# Mutating an antibody Fv against U1-hexatoxin-Iw1e

The target is U1-hexatoxin-Iw1e, a small, cysteine-rich protein from the spider Illawarra wisharti.

Target sequence: EQCGDKVCGEGTCCSEFPVVHCRELGIVDDLCMSPGETTDSGRYLFFCPCETGLRCDKNDWTCKQDSS

Starting Fv: VH: QVQLVESGGGVVRPGRSLRLSCAASGFTFSEYAMNWVRQAPGKGLEWVAYISLGSRRMYYRDSVKGRFTISRDDSKNTLYLQMNSLRTEDTAVYYCARKAKGLDPDGRPLRGLDVWGLGTTVTVSS VL: DIVMTQSPLSLSVTPGEPASISCRSSQSLQVGEEMLLLDWYLQKPGHSPQLLIYLASNRFSGVPDRFSGSGSGTEYTLKISRVEAEDVGVYYCMQEFDMPLTFGQGTKLEIK

Folding the sequences together gives this model.
């Protein structure tokens, strides 16, 4: 994923805050955003989506174990 | 009864080490992220360190980074804080605190530090 | 670091009267439309802190309904509708938006 002068690798997303950088994906119980809930620039404002195999629960905005 | 009990505090000279323990009971310890929070005499609360489930992520306040190590042993239901190179400004009561999770009965998310220990006192003086 | 600023730092209240404590953050604590990552704690004399309000406005289990919280963005308020003797202690706001977690300076509530 393109992120300023860098490409974010596996296990990270492009986040705007505090400066544009690659931030680690959420693990269980981390605050999160759903995939694609970005600003118009395509970057996440602050929190990343969850790592593969987890889902971002919209009831409390934390990463949960995928039930399947 | 959900409970956290700290131990390992004491009086030491600057530059020495202490290891704090926090014994958890009454809940599934391995399912909760944990924190250390301290309070210097007559002062406010100051967050010190955080450890996630499975010890995958640890965070520290800048003033203790490199000197303090948070860890957990889920088989013993115990949280630890290894404090090296102690300084006089580390003098405080140290609390362990559990991060709330899940939903309340009304379906609202629970958050915050919902269970606190009794505290253990660390005094660093010459 | 997100700086949390409380006011007043000390408050004397006649029993039965209301009290109000403000907490201001150096940046917004809001995620999406509704989630406000601000919590309130009470530390009674000689005791450990206890959670009162989470996510700005939700009362923790066992907290009397005379306690209420509100706010948005960078401004948050804890209100006690009718202060009782058991409410004496130091009140802290804490943000959980970003690491390091940070507390306000504390507001000491006394009965006069």
């Amino acid at each position: 994923e393109q992120c300023g002068d860098k490409v974010c690798g596996e296990g990270t997303c492009c986040s705007e805050f505090p400066v544009v950088h690659c931030r680690e994906l959420g693990i269980v119980d981390d605050l999160c955003m759903s995939p694609g809930e970005t600003t118009d620039s395509g970057r996440y404002l602050f929190f990343c989506p969850c790592e593969t195999g987890l889902r971002c629960d919209k009831n409390d905005w934390t990463c949960k174990q995928d039930s399947s | 009864q959900v409970q956290l009990v700290e131990s390992g505090g004491g009086v030491v000279r600057p530059g020495r080490s202490l290891r704090l323990s926090c014994a958890a009971s009454g809940f599934t310890f391995s399912e909760y992220a944990m924190n250390w929070v301290r309070q210097a005499p007559g002062k406010g609360l100051e967050w010190v360190a955080y450890i996630s489930l499975g010890s995958r992520r640890m965070y520290y306040r800048d003033s203790v980074k490199g000197r303090f190590t948070i860890s957990r042993d889920d088989s013993k239901n115990t949280l630890y804080l290894q404090m090296n190179s102690l300084r006089t400004e580390d003098t405080a009561v140290y609390y362990c605190a559990r991060k709330a999770k899940g939903l309340d009965p009304d379906g609202r998310p629970l958050r915050g530090l919902d269970v606190w220990g009794l505290g253990t006192t660390v005094t660093v003086s010459s | 670091d997100i700086v949390m600023t409380q006011s007043p730092l000390s408050l004397s209240v006649t029993p039965g009267e209301p009290a109000s404590i403000s907490c201001r953050s150096s940046q917004s604590l809001q995620v999406g439309e509704e989630m406000l990552l601000l919590d309130w704690y009470l530390q009674k004399p000689g005791h450990s802190p206890q959670l009162l309000i989470y996510l700005a406005s939700n009362r923790f289990s066992g907290v009397p309904d005379r306690f209420s919280g509100s706010g948005s963005g960078t401004e948050y308020t804890l209100k006690i509708s009718r202060v009782e003797a058991e409410d004496v202690g130091v009140y802290y706001c804490m943000q959980e938006f970003d690491m390091p977690l940070t507390f306000g300076q504390g507001t000491k509530l006394e009965i006069k």

The site consists mostly of loops. It combines acidic residues (Glu24, Asp29, Asp30, Glu51, Asp60) with hydrophobic ones (Phe17, Ile27, Leu31, Phe46, Phe47, Trp61).

Binder residues carry H: for the heavy chain or L: for the light chain, and target residues have no prefix. Numbering is sequential along each chain. Every structure and binding outcome here comes from computation rather than experiment. Each variant is built on the template, the best design so far.

## 1. H:R56N

In CDR-H2, H:Arg56 rests against Ile27 and forms a salt bridge with Glu51. Prediction for H:R56N versus the template: worse.

The variant cannot be placed reliably on the target. Asparagine is short and neutral, so it probably supplies neither the reach nor the charge this spot needs.

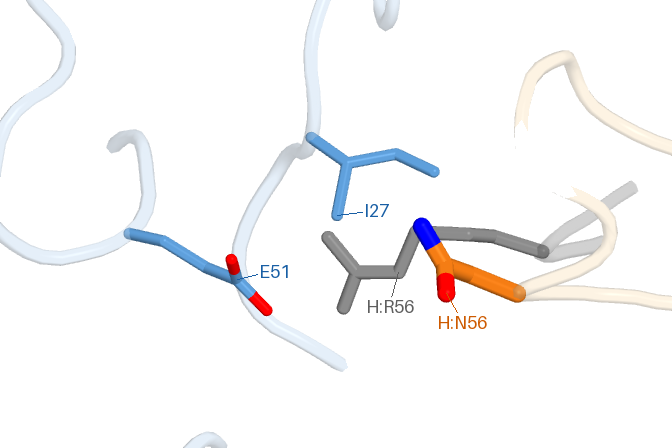
H:R56N with Ile27 and Glu51, showing the old side chain in gray, the new in orange and target residues in blue. Here and below, any dashes link polar atoms that lie close in one sampled model; the discussion ignores those that don't recur across predictions.

## 2. L:M99H

L:Met99, in CDR-L3, has no stable contact with the target. One would expect the L:M99H variant to bind far more tightly than the template, which it replaces.

The histidine makes no lasting contact either, but H:Leu103 now meets Asp60, while H:Pro109 and L:Leu55 reach Trp61. The benefit may be indirect, through a change in how the loops settle.

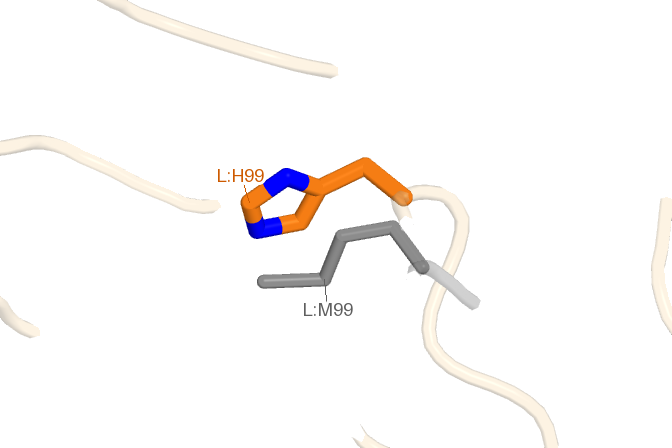
L:M99H, with no target residue near enough to draw.

## 3. L:E34D

This variant shortens L:Glu34, a CDR-L1 residue lying against Trp61. Predicted call: binding is essentially unchanged, so the template stays.

Aspartate loses the Trp61 contact, as do H:Pro109 and L:Leu55, while L:Ser28 picks up Phe17. These particular Trp61 contacts seem dispensable, or their loss is offset.

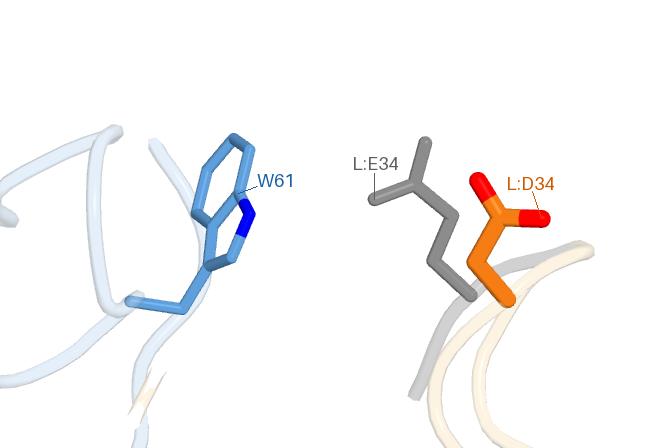
L:E34D beside Trp61.

## 4. L:L36N

L:Leu36, in CDR-L1, does not consistently touch the target. Prediction for L:L36N versus the template: worse.

Asparagine also stays out of contact. Elsewhere, H:Lys99 gains a hydrogen bond to the Asp29 backbone, L:Gln27 meets Phe46 and L:Val31 meets Trp61. However, H:Leu53 leaves Asp29, H:Leu103 leaves Asp60 and H:Pro109 leaves Trp61. The leucine may support the loop shape that seats the Fv.

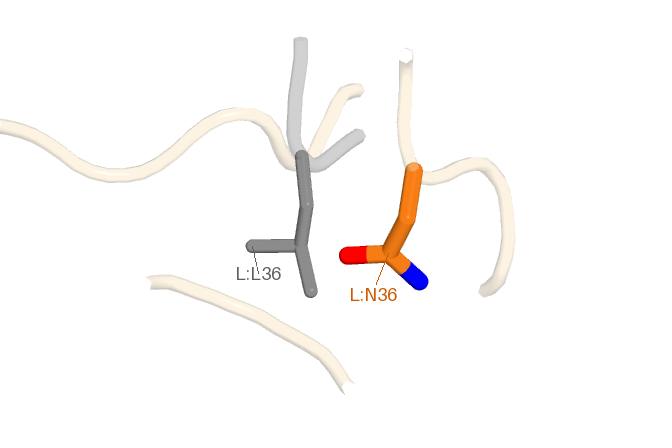
L:L36N, with no target residue close enough to show.

## 5. H:G54N, H:R56A and H:L103G

H:Gly54 has no regular target partner, H:Arg56 engages Ile27 and Glu51, and H:Leu103 in CDR-H3 lies against Asn59 and Asp60. One would expect this variant to bind far more weakly than the template.

No dependable binding geometry emerges. Losing the arginine fits the result of variant 1, but removing the leucine side chain or replacing a flexible glycine could also contribute.

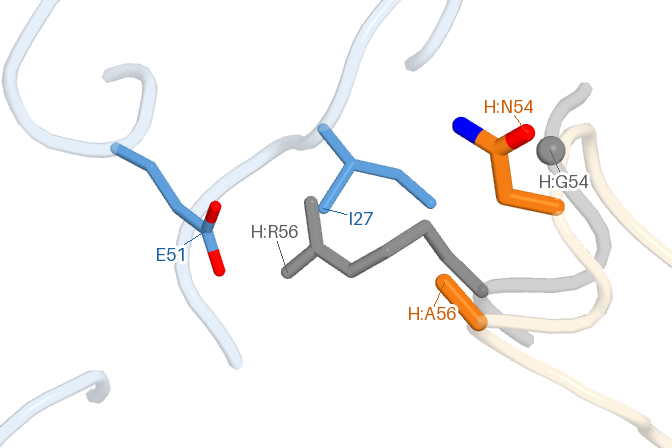
H:R56A and H:G54N with Ile27 and Glu51.

## 6. L:M35V

This variant changes L:Met35 in CDR-L1, which nestles against Phe47 and Trp61. Predicted call: greatly reduces binding.

The modelled complex is too uncertain to assign new contacts. Flexible methionine can fit around aromatic rings, and the shorter, branched valine probably cannot fill the same space.

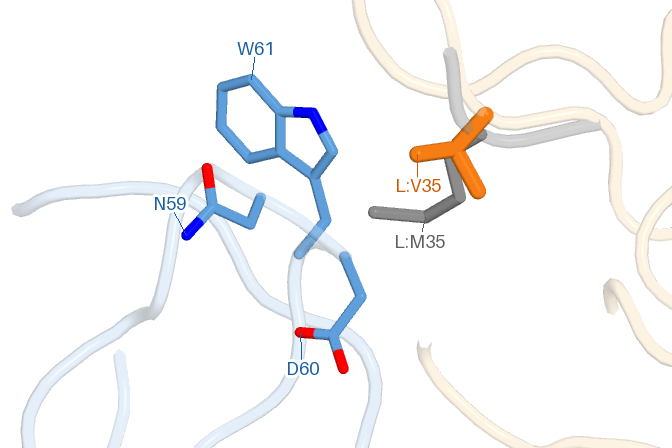
L:M35V with Asn59, Asp60 and Trp61, the old binder overlaid on the new pose.

## 7. L:E33P, L:E34D and L:L101A

L:Glu34 touches Trp61, whereas L:Glu33 in CDR-L1 and L:Leu101 in CDR-L3 lack stable target contacts. Prediction for the combination versus the template: worse.

None of the new residues holds a contact. H:Pro109 and L:Leu55 lose Trp61, and H:Lys99 gains the Asp29 backbone hydrogen bond. Since L:E34D alone is neutral, a restrictive proline or lost internal packing at L:Ala101 is the likelier cause.

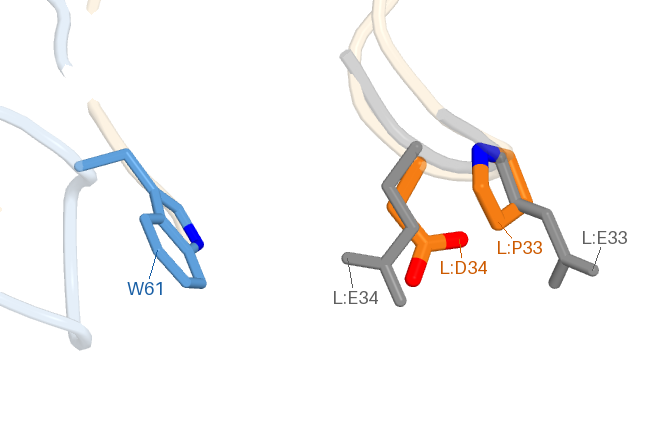
L:E34D and L:E33P near Trp61.

## 8. H:L53I, H:R108K and L:E34D

H:Leu53 in CDR-H2 contacts Asp29, H:Arg108 in CDR-H3 has no consistent partner, and L:Glu34 contacts Trp61. One would expect this variant to bind more tightly than the template, and all three mutations carry forward.

H:Ile53 keeps the Asp29 contact, H:Lys108 remains unengaged and L:Asp34 only grazes Trp61. These contacts do not explain the gain, and no single mutation can be credited.

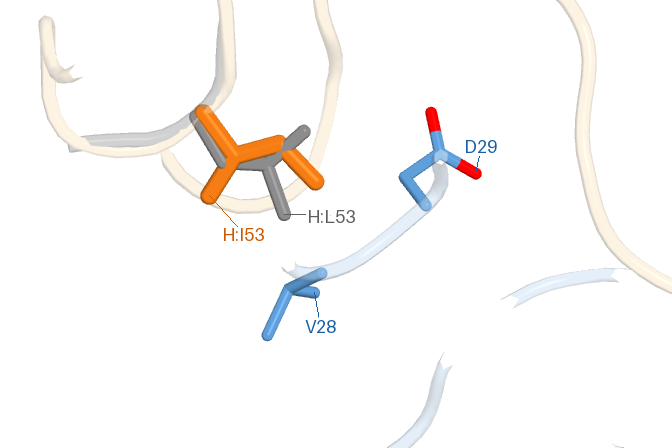
H:L53I with Val28 and Asp29.

## 9. H:L103H, H:R111I and L:D34L

In CDR-H3, H:Leu103 covers Asn59 and Asp60, and H:Arg111 leans on Leu31. L:Asp34 brushes Trp61. Predicted call: replacing all three greatly reduces binding.

The Fv finds no convincing placement. Losing a positive charge near an acidic site and disturbing CDR-H3 packing are plausible causes, but the effects cannot be separated.

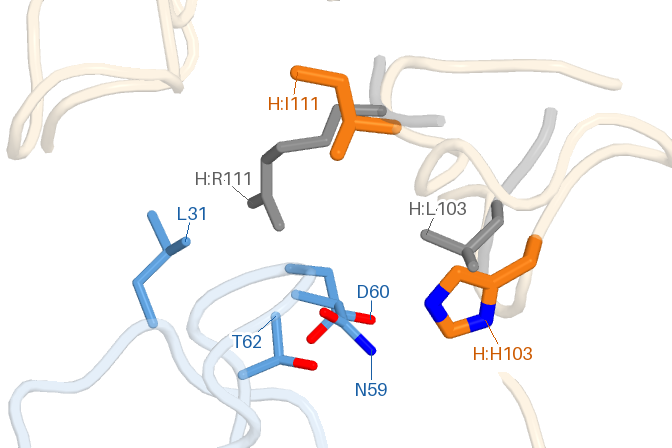
H:L103H and H:R111I with Leu31, Asn59, Asp60 and Thr62.

## 10. L:G32S, L:D34E and L:H99A

In CDR-L1, L:Gly32 skims Phe46 and L:Asp34 skims Trp61, while L:His99 has no stable contact. Prediction versus the template: about equivalent, so none is kept.

L:Glu34 settles against Trp61, but L:Ser32 and L:Ala99 hold no contacts. L:Met35 loses Leu31 and L:Phe97 loses Phe47. The tolerance of alanine suggests that variant 2 may owe more to removing methionine than to adding histidine, though the accompanying mutations could mask a cost.

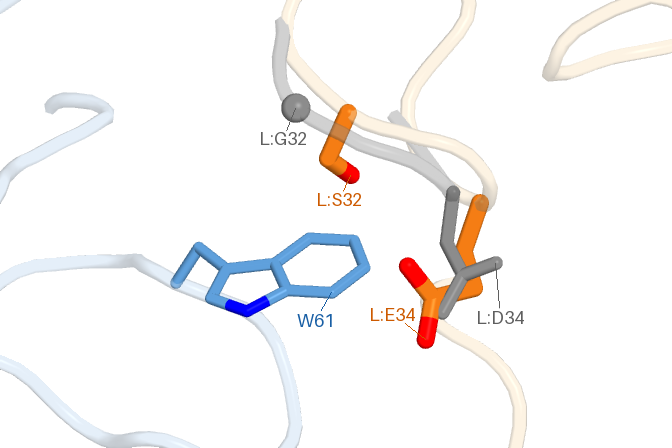
L:D34E and L:G32S near Trp61.

## 11. L:P100S

L:Pro100, in CDR-L3, makes no persistent target contact. One would expect the L:P100S variant to bind slightly more tightly, and it becomes the template.

Serine does not engage the target itself. Neighbouring L:His99 now hydrogen-bonds to Asp30, and H:Lys99 to the Asp29 backbone, while L:Asp98 loses its salt bridge with Arg23. Removing proline may relax the loop enough to allow this trade.

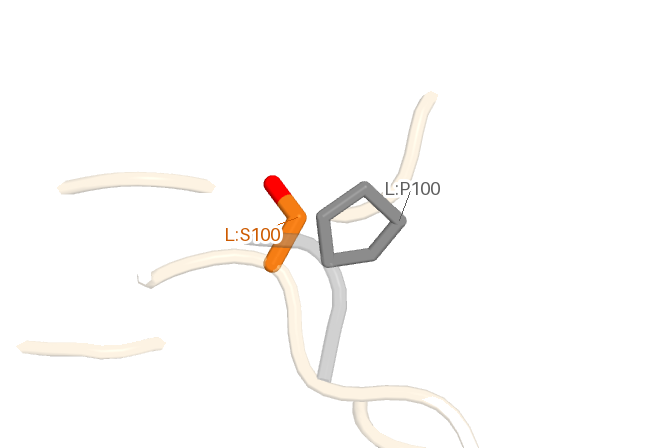
L:P100S, with no target residue within drawing range.

## 12. H:R56K, H:K101L and L:F97I

H:Arg56 engages Ile27 and Glu51, H:Lys101 in CDR-H3 just reaches Asp29, and L:Phe97 in CDR-L3 sits among Phe17, Phe46 and Phe47. Predicted call: the three mutations greatly reduce binding.

There is no trustworthy pose to inspect. Isoleucine may fit the aromatic cluster poorly, and lysine keeps arginine's charge without its hydrogen-bonding geometry. Any of the three mutations could be responsible.

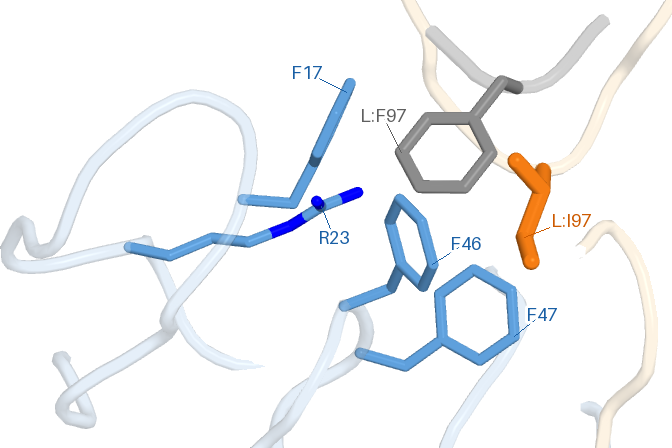
L:F97I with Phe17, Arg23, Phe46 and Phe47.

## 13. H:R56T, L:Q27Y and L:M35T

H:Arg56 contacts Ile27 and Glu51. In CDR-L1, L:Gln27 lies against Phe17 and Pro18, and L:Met35 against Leu31 and Trp61. Prediction versus the template: far worse.

The binding geometry is again unresolved. Short, polar threonines replace two residues that appear sensitive in variants 1 and 6, which could account for the drop. The effect of the tyrosine is unknown.

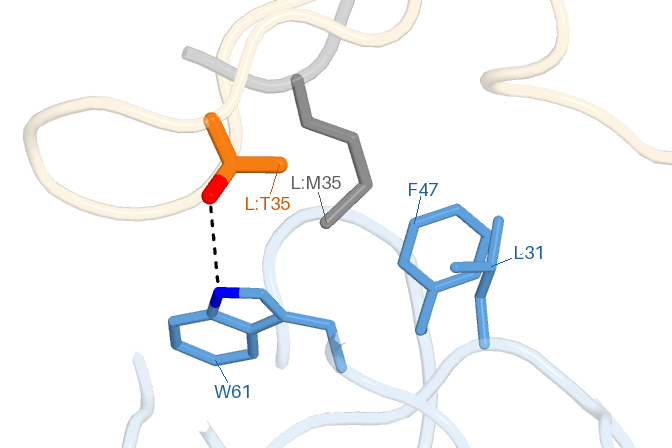
L:M35T with Leu31, Phe47 and Trp61.

## 14. H:P109M

H:Pro109, in CDR-H3, rests on Asp60. One would expect the H:P109M variant to bind about as tightly as the template, which is retained.

Methionine keeps the Asp60 contact. H:Lys101 gains packing against Asp29, while L:Met35 loses Leu31, and these changes may roughly cancel.

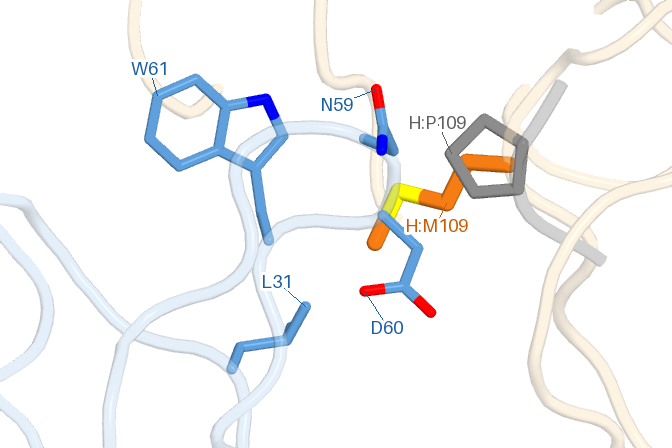
H:P109M with Leu31, Asn59, Asp60 and Trp61.

## The final design and what the target wants

The best design is variant 11, carrying H:L53I, H:R108K, L:E34D, L:M99H and L:P100S. It is predicted to bind far better than the starting Fv, with moderate confidence in the modelled interface.

Final Fv: VH: QVQLVESGGGVVRPGRSLRLSCAASGFTFSEYAMNWVRQAPGKGLEWVAYISIGSRRMYYRDSVKGRFTISRDDSKNTLYLQMNSLRTEDTAVYYCARKAKGLDPDGKPLRGLDVWGLGTTVTVSS VL: DIVMTQSPLSLSVTPGEPASISCRSSQSLQVGEDMLLLDWYLQKPGHSPQLLIYLASNRFSGVPDRFSGSGSGTEYTLKISRVEAEDVGVYYCMQEFDHSLTFGQGTKLEIK

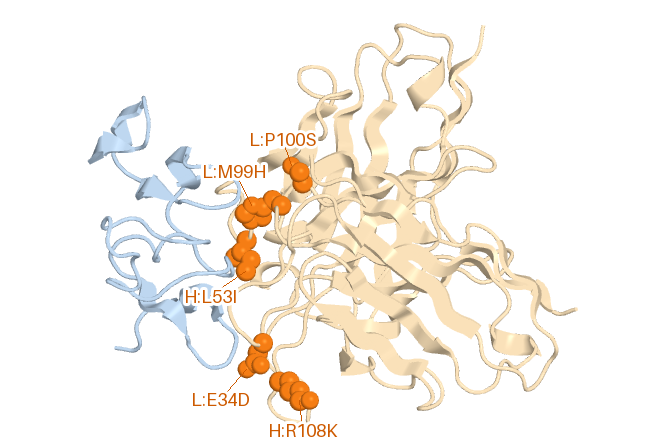
The final complex, with the target pale blue, the binder pale orange and side chains that differ from the start as orange spheres.

The predictions favor long, positive heavy-chain side chains facing the acidic residues. H:Arg56 pairs with Glu51, H:Arg57 with Glu24 and Asp30, and H:Lys99 with Asp29. Both arginines also lie against Ile27. Of these three, only H:Arg56 is tested by mutation. Around them, H:Ile53, H:Leu103, H:Pro109 and H:Arg111 provide packing, and methionine is tolerated in place of H:Pro109.

Against the hydrophobic patch, the predictions favor nonpolar light-chain residues: flexible L:Met35 at Leu31 and Trp61, and probably aromatic L:Phe97 among Phe17, Phe46 and Phe47, supported by L:Val31 and L:Leu37. They also favor L:His99 over methionine and, slightly, L:Ser100 over proline, apparently through loop positioning.

The predictions argue against shortening H:Arg56 or L:Met35, or removing the arginine's charge. They also call for care with hydrophobic loop residues such as L:Leu36, which can matter without touching the target.